Student: The target is the PTS system nitrogen regulatory IIA protein from Planctomycetota.

Target sequence: MKLTELVTRESVVEDIQSTDKKGALREVAEALRAARKPTAFKAADVLEALLKREKMGTTGMGGGVALPHAKVEGLSGLYGAFGRSKAGVEYGAVDGERVHVMFMILSPPSEANAHLAALKRLSAGIRLPNMLKFLRAAKGAKEIWDLLREMDETVGA

Starting binder: NKRIEEKKEFLRKTKRRLKILIKRASGKDRKVLKQLLKEFEKIEEKLLKDDIDIKQKAFKAFGKAIAKAYKKADAKYMREVAFLLTLAEAYFL

This is the structural model for those sequences.
């Protein structure tokens, strides 16, 4: 599954305003909710699942990156969102540094293989030379979207 | 049991990825990565259990080892190890 099928233009948060983990997760979950049909899921349910997952161990990987993810009952498929924070989020990442780039993945429990494949694809894209630097320095949502599309084209189908 | 064997294969692949990082690293980075492999091996049997609390505690212990390692080794290696932890958590939890 392509990153640009998982993340839509409408689910890109150009600049996360909250500086704490819960607030940042809420902002991105609300953007994801707003990008979908009103009946697809509730942002509050997504936030609850994400916070339960965070209690199992931080999804802040270090180097300014977080991959928040959760299995959520009732979803019809995989949903993704992207958030960038210019100021940085006090996320509790494994290296103690602030998080500036956030990729959120939600899946129904029945799609565990697709969920894992999406995380692997995101990791490969994040490891592309200068990709994180470009995402952090992006001027707006359009440039972020173009970078996500470049990740898809470079990592492959 | 086929499901158990799939879980063991996932763990073998994870260890292979860690060993590749060890071979590419040198000096202090290599020593840190070798210690992380030992820490991962300590939790393997716990990850094969059907008890989610046991698995959660095991992953938290390994996460603490990574956090400590970030203070001692090059961040590029530690981000790779943190990613391997993320994948394992997604697979087992």
């Amino acid at each position: 599954m392509k990153l640009t099928e998982l993340v839509t233009r409408e689910s890109v948060v150009e600049d996360i305003q909250s500086t704490d983990k819960k607030g940042a997760l809420r902002e991105v979950a609300e953007a994801l909710r707003a990008a979908r049909k009103p009946t697809a899921f509730k942002a509050a349910d997504v936030l609850e699942a994400l916070l339960k997952r965070e209690k199992m161990g931080t999804t802040g990987m270090g180097g300014g990156v977080a991959l928040p993810h959760a299995k959520v009952e009732g979803l019809s498929g995989l949903y993704g969102a992207f958030g960038r924070s210019k100021a940085g989020v006090e996320y509790g990442a494994v290296d103690g540094e602030r998080v500036h780039v956030m990729f959120m993945i939600l899946s129904p429990p029945s799609e565990a293989n697709a969920h894992l494949a999406a995380l692997k694809r995101l990791s490969a894209g994040i490891r592309l030379p200068n990709m994180l630097k470009f995402l952090r320095a992006a001027k707006g949502a359009k440039e972020i979207w173009d970078l996500l599309r470049e990740m898809d084209e470079t990592v492959g189908a | 049991n086929k499901r158990i064997e799939e879980k063991k294969e996932f763990l073998r692949k994870t260890k292979r990825r860690l060993k590749i990082l060890i071979k590419r690293a040198s000096g202090k980075d290599r020593k840190v990565l070798k210690q992380l492999l030992k820490e991962f091996e300590k939790i393997e049997e716990k990850l094969l259990k059907d008890d989610i609390d046991i698995k959660q505690k095991a992953f938290k212990a390994f996460g603490k080892a990574i956090a400590k390692a970030y203070k001692k080794a090059d961040a590029k290696y530690m981000r790779e190890v943190a990613f391997l932890l993320t994948l394992a958590e997604a697979y087992f939890l």

Every structure and binding outcome discussed here is a computational prediction, not a measurement.

Student: The first trial swaps binder F to Y at position 10 and E to Y at position 80. Does it outperform the parent, our best design so far?

Tutor: No, it is predicted to underperform. In helix 4, Y80 still touches target R127 but cannot form E80's salt bridge, a plausible cost. In helix 1, position 10 loses its faint contact with target L116.

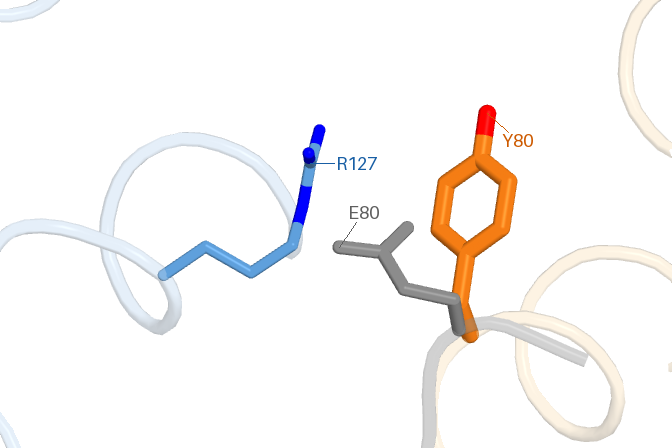
E to Y at position 80 near target R127, with the old side chain gray, the new one orange and target residues blue. Dashes in these pictures mark polar contacts in a single prediction; the text goes by what most predictions agree on, which may be fewer bonds.

Student: Does swapping Y to R at position 70 and A to V at position 82 hurt binding?

Tutor: No, predicted binding is essentially unchanged, so the parent stays. In helix 3, R70 hydrogen-bonds to the target backbone at A93 instead of M61, while V82 adds target V94 to its M61 contact. Gains and losses may cancel.

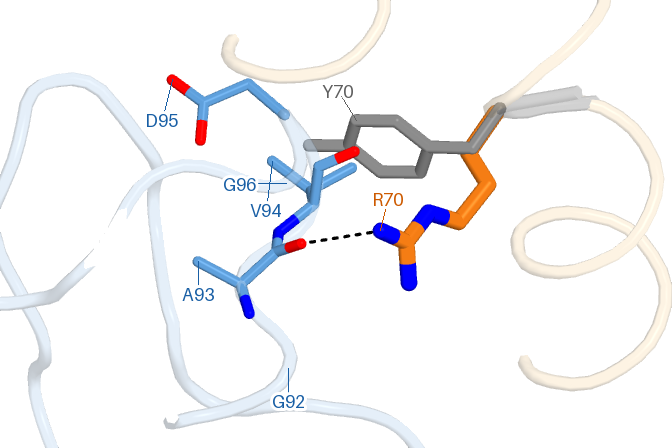
Y to R at position 70 near target A93, V94 and D95, with the old binder overlaid on the new pose.

Student: Is F to Q at position 83, with A to L at position 90, a downgrade?

Tutor: Yes, a predicted downgrade. F83, in helix 4, lies against target M61, L67 and S123, whereas polar Q83 keeps only S123. L90 sits more snugly against target H115, L116 and L119, but apparently cannot compensate.

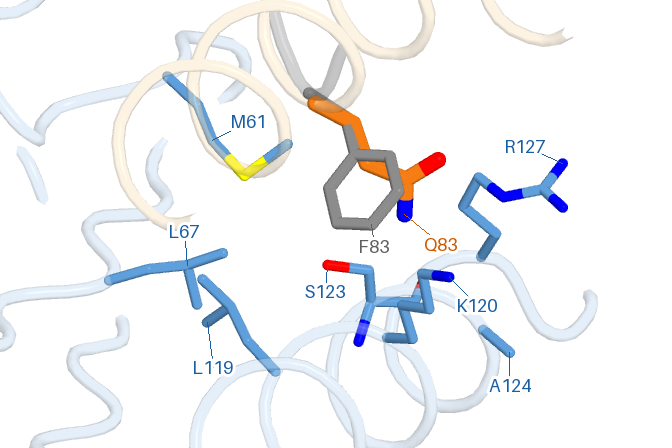
F to Q at position 83 near target M61, L67 and S123.

Student: With E to L at position 80 and L to K at position 93, does binding match, exceed or fall short of the parent's?

Tutor: It falls far short in the predictions. L80 forfeits the salt bridge to target R127. K93, at the binder's tail, gains hydrogen bonds to target M56 and K71 but brings positive charge near target R53. Either electrostatic change could be responsible.

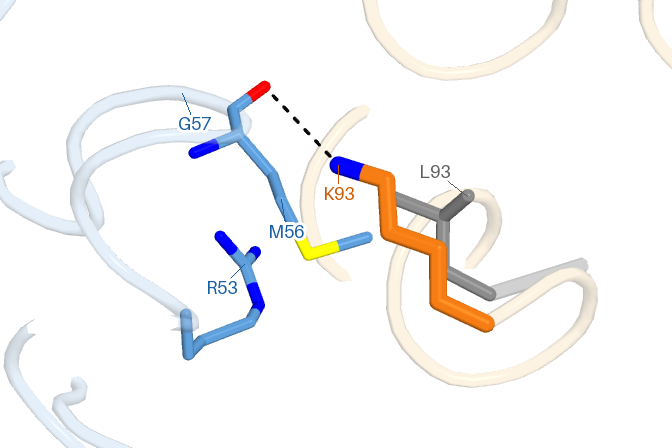
L to K at position 93 near target R53, M56 and G57.

Student: Which way, if any, does binding move with L to T at position 87 and E to R at position 89?

Tutor: Downward, as modelled. Both sit in helix 4. L87 covers target L116, L119 and K120, but the smaller T87 reaches only L116. R89 replaces a salt bridge to target R53 with likely repulsion.

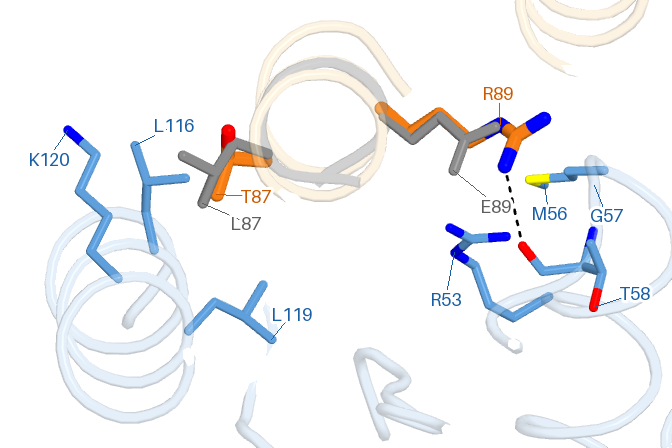
L to T at position 87 and E to R at position 89 near target R53, L116, L119 and K120.

Student: Does K to S at position 60, with F to N at position 83, outperform the parent?

Tutor: No, it is expected to underperform. K60 reaches from helix 3 to touch target M56 and hydrogen-bond to the K55 backbone; the short S60 does neither. N83 hydrogen-bonds to target S123 but loses L67, probably a poor trade.

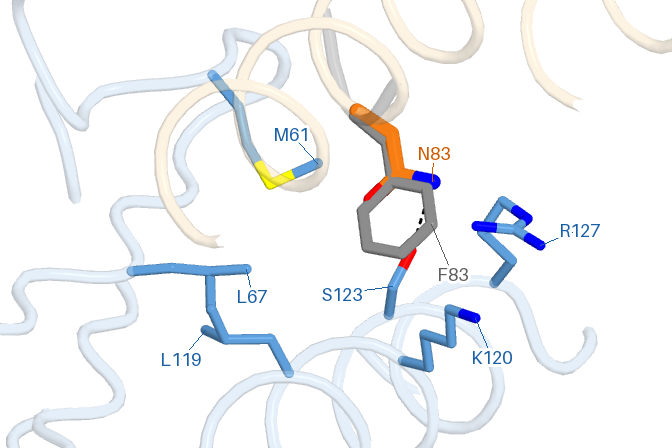
F to N at position 83 near target M61, L67 and S123.

Student: Do Q to T at position 56 and F to L at position 83 hurt binding?

Tutor: No, they are predicted to help, and this becomes the parent. Binder T56, in helix 3, touches target M56 as the glutamine does. L83 keeps target M61 and S123 and trades L67 for R127. A smaller hydrophobic side chain may fit better, though the two swaps' effects cannot be separated.

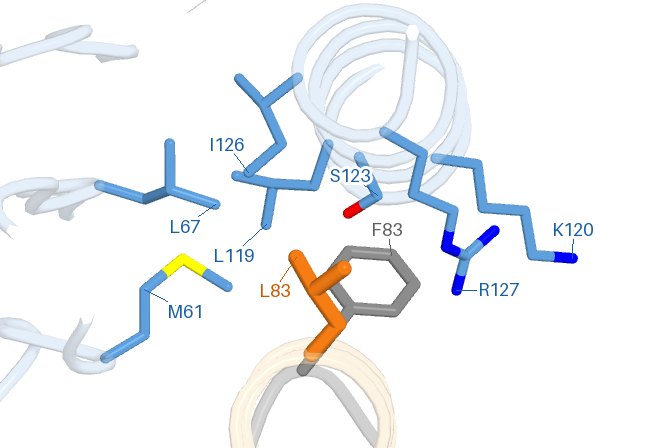
F to L at position 83 near target M61, L67, S123 and R127.

Student: Should L to S at position 93 count as a downgrade?

Tutor: No, it is a predicted upgrade, and we keep it. S93 still touches target M56, which gains binder F59 and E89 as neighbors while losing I52. Perhaps a small final residue lets the binder settle differently around that methionine.

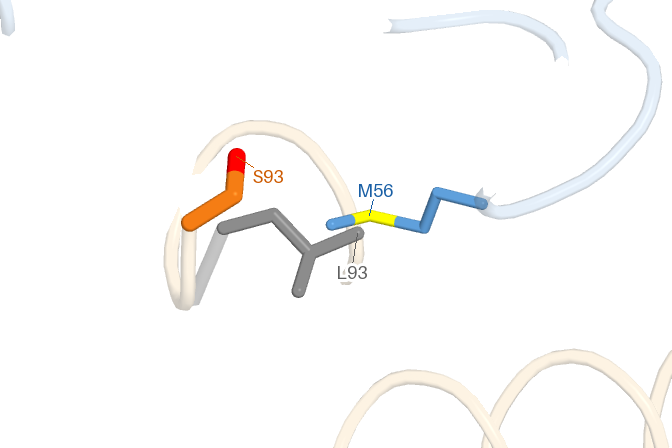
L to S at position 93 beside target M56.

Student: Does L to N at position 83, with Y to V at position 91, match, exceed or fall short of the parent?

Tutor: Its computed binding falls far short. N83 keeps target M61 and hydrogen-bonds to S123, while binder T86 loses M61. V91, in helix 4, touches target L116 as the tyrosine does. Every polar swap at 83 accompanies a decline, suggesting a hydrophobic preference, though none comes alone.

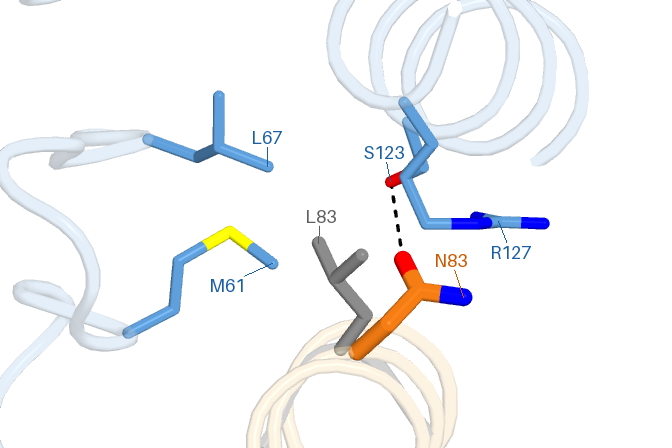
L to N at position 83 near target M61 and S123.

Student: Where do L to F at position 87 and E to S at position 89 take binding?

Tutor: Downward, by prediction. F87 adds target S123 to the leucine's contacts, but its ring may crowd the site. S89 keeps a hydrogen bond to target R53 yet gives up the salt bridge and the contact with M56.

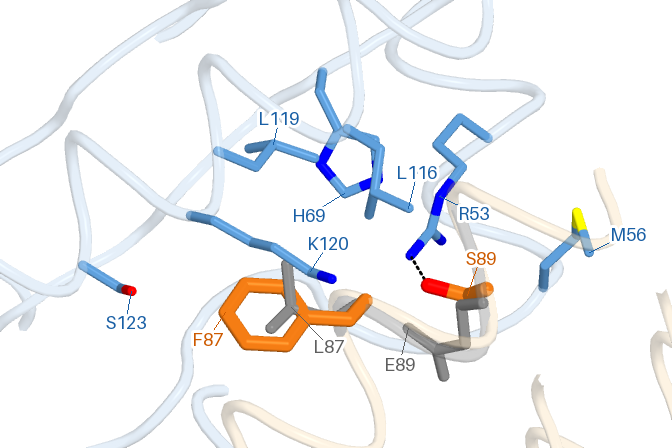
L to F at position 87 and E to S at position 89 near target R53, M56, L116 and S123.

Student: Does A to P at position 75, with L to I at position 87, outperform the parent?

Tutor: Yes, it is predicted to, and both swaps carry forward. Position 75, early in helix 4, has no lasting target contact either way. I87 holds target L116 and K120 but loosens on L119, while binder T86 gains a hydrogen bond to target R53. That bond may help, though the contacts don't settle which swap matters.

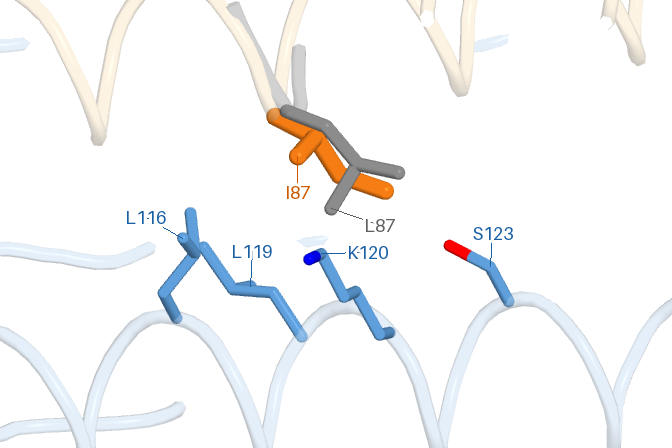
L to I at position 87 near target L116, L119 and K120.

Student: Do R to K at position 3 and R to L at position 79 hurt binding?

Tutor: No, they help in the predictions, giving a new parent. Position 3, near the N-terminus, has no lasting target contact. In helix 4, L79 touches target M61 as the arginine does, and binder L83 regains target R127. Leucine plausibly suits the methionine better than a charged side chain.

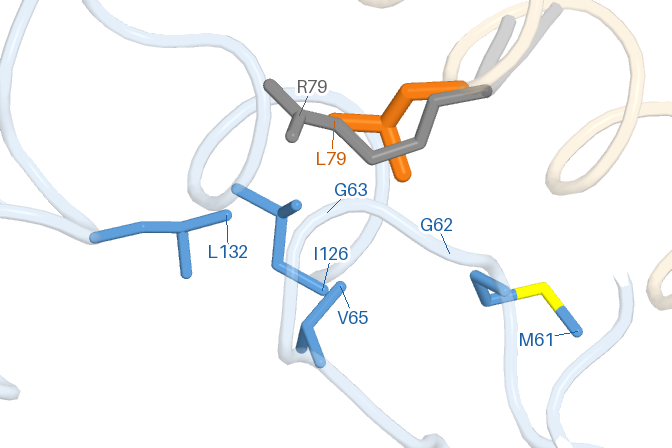
R to L at position 79 near target M61, I126 and L132.

Student: Is L to K at position 79, with I to F at position 87, a downgrade?

Tutor: Yes, a large predicted downgrade. K79 only grazes target M61 and L132, and binder L83 loses target I126. F87 again reaches target S123, but the extra contact brings no evident benefit. Charge at 79 and bulk at 87 are both suspects.

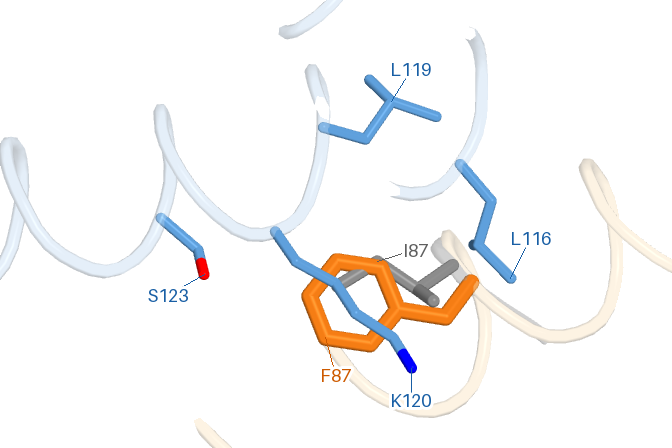
I to F at position 87 near target L116, L119, K120 and S123.

Student: Does K to R at position 60 retain, exceed or fall short of the parent's binding?

Tutor: It retains it, as modelled, and the parent stays. R60 loses contact with target M56 but preserves the hydrogen bond to the K55 backbone, suggesting that the bond matters more.

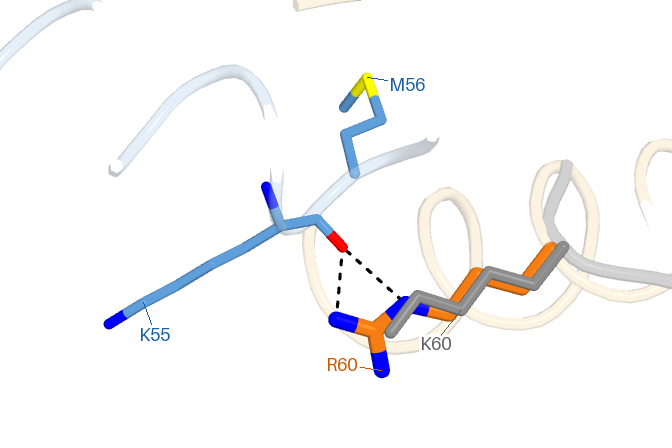
K to R at position 60 near target K55 and M56.

Student: Which way does binding move with K to Y at position 60 and L to T at position 79?

Tutor: Sharply downward, by prediction. Y60 loses the bond to target K55 and merely brushes M56. T79 still touches target M61 and hydrogen-bonds to its backbone, but offers less hydrophobic surface. Binder I52, A67 and Y70 also lose contacts, hinting that helix 3 sits less well.

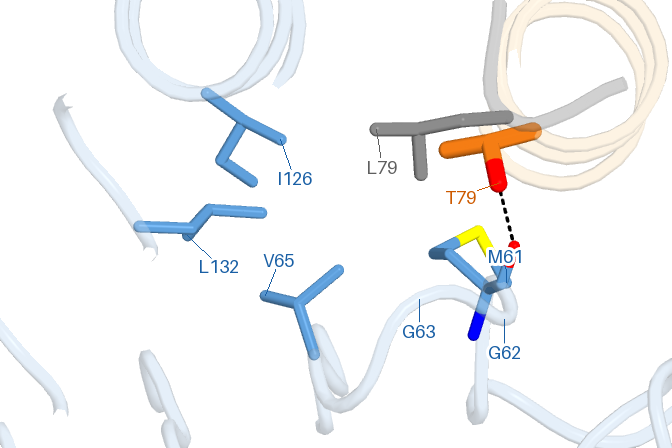
L to T at position 79 near target M61, G62 and G63.

Student: Which design is best overall?

Tutor: The current parent, with a confidently modelled interface and far better predicted binding than the start. It carries the swaps to K3, T56, P75, L79, L83, I87 and S93.

Final binder: NKKIEEKKEFLRKTKRRLKILIKRASGKDRKVLKQLLKEFEKIEEKLLKDDIDIKTKAFKAFGKAIAKAYKKADPKYMLEVALLLTIAEAYFS

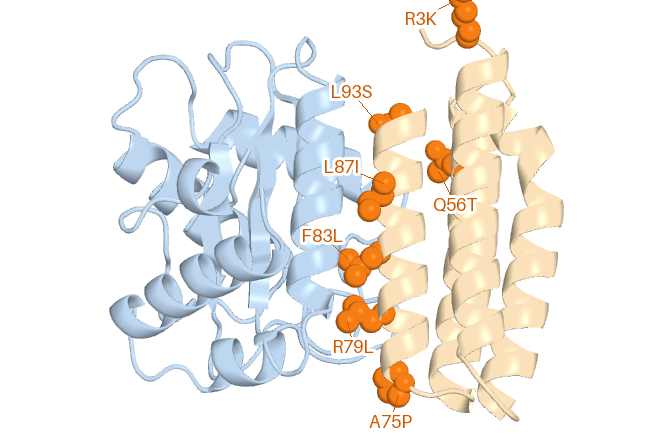
The final complex, with the target pale blue, the binder pale orange and side chains that differ from the start as orange spheres.

Student: What does this target want from a binder?

Tutor: The predictions favor medium-sized hydrophobic side chains along binder helix 4: L79 on target M61, L83 among M61, L67, S123 and I126, and I87 on L116, L119 and K120. Acidic E80 and E89 flank them, pairing with target R127 and R53.

From helix 3, Y70 meets the target's M61 backbone, V94 and D95, while lysine or arginine at 60 reaches the K55 backbone. Binder I52, T56, F59 and a small serine at 93 surround target M56.

The predictions disfavor polar residues at 83, threonine or phenylalanine at 87, lysine or threonine at 79, serine or tyrosine at 60, losing either acid, and positive charge near target R53. Most of these lessons come from paired swaps, so each remains an inference.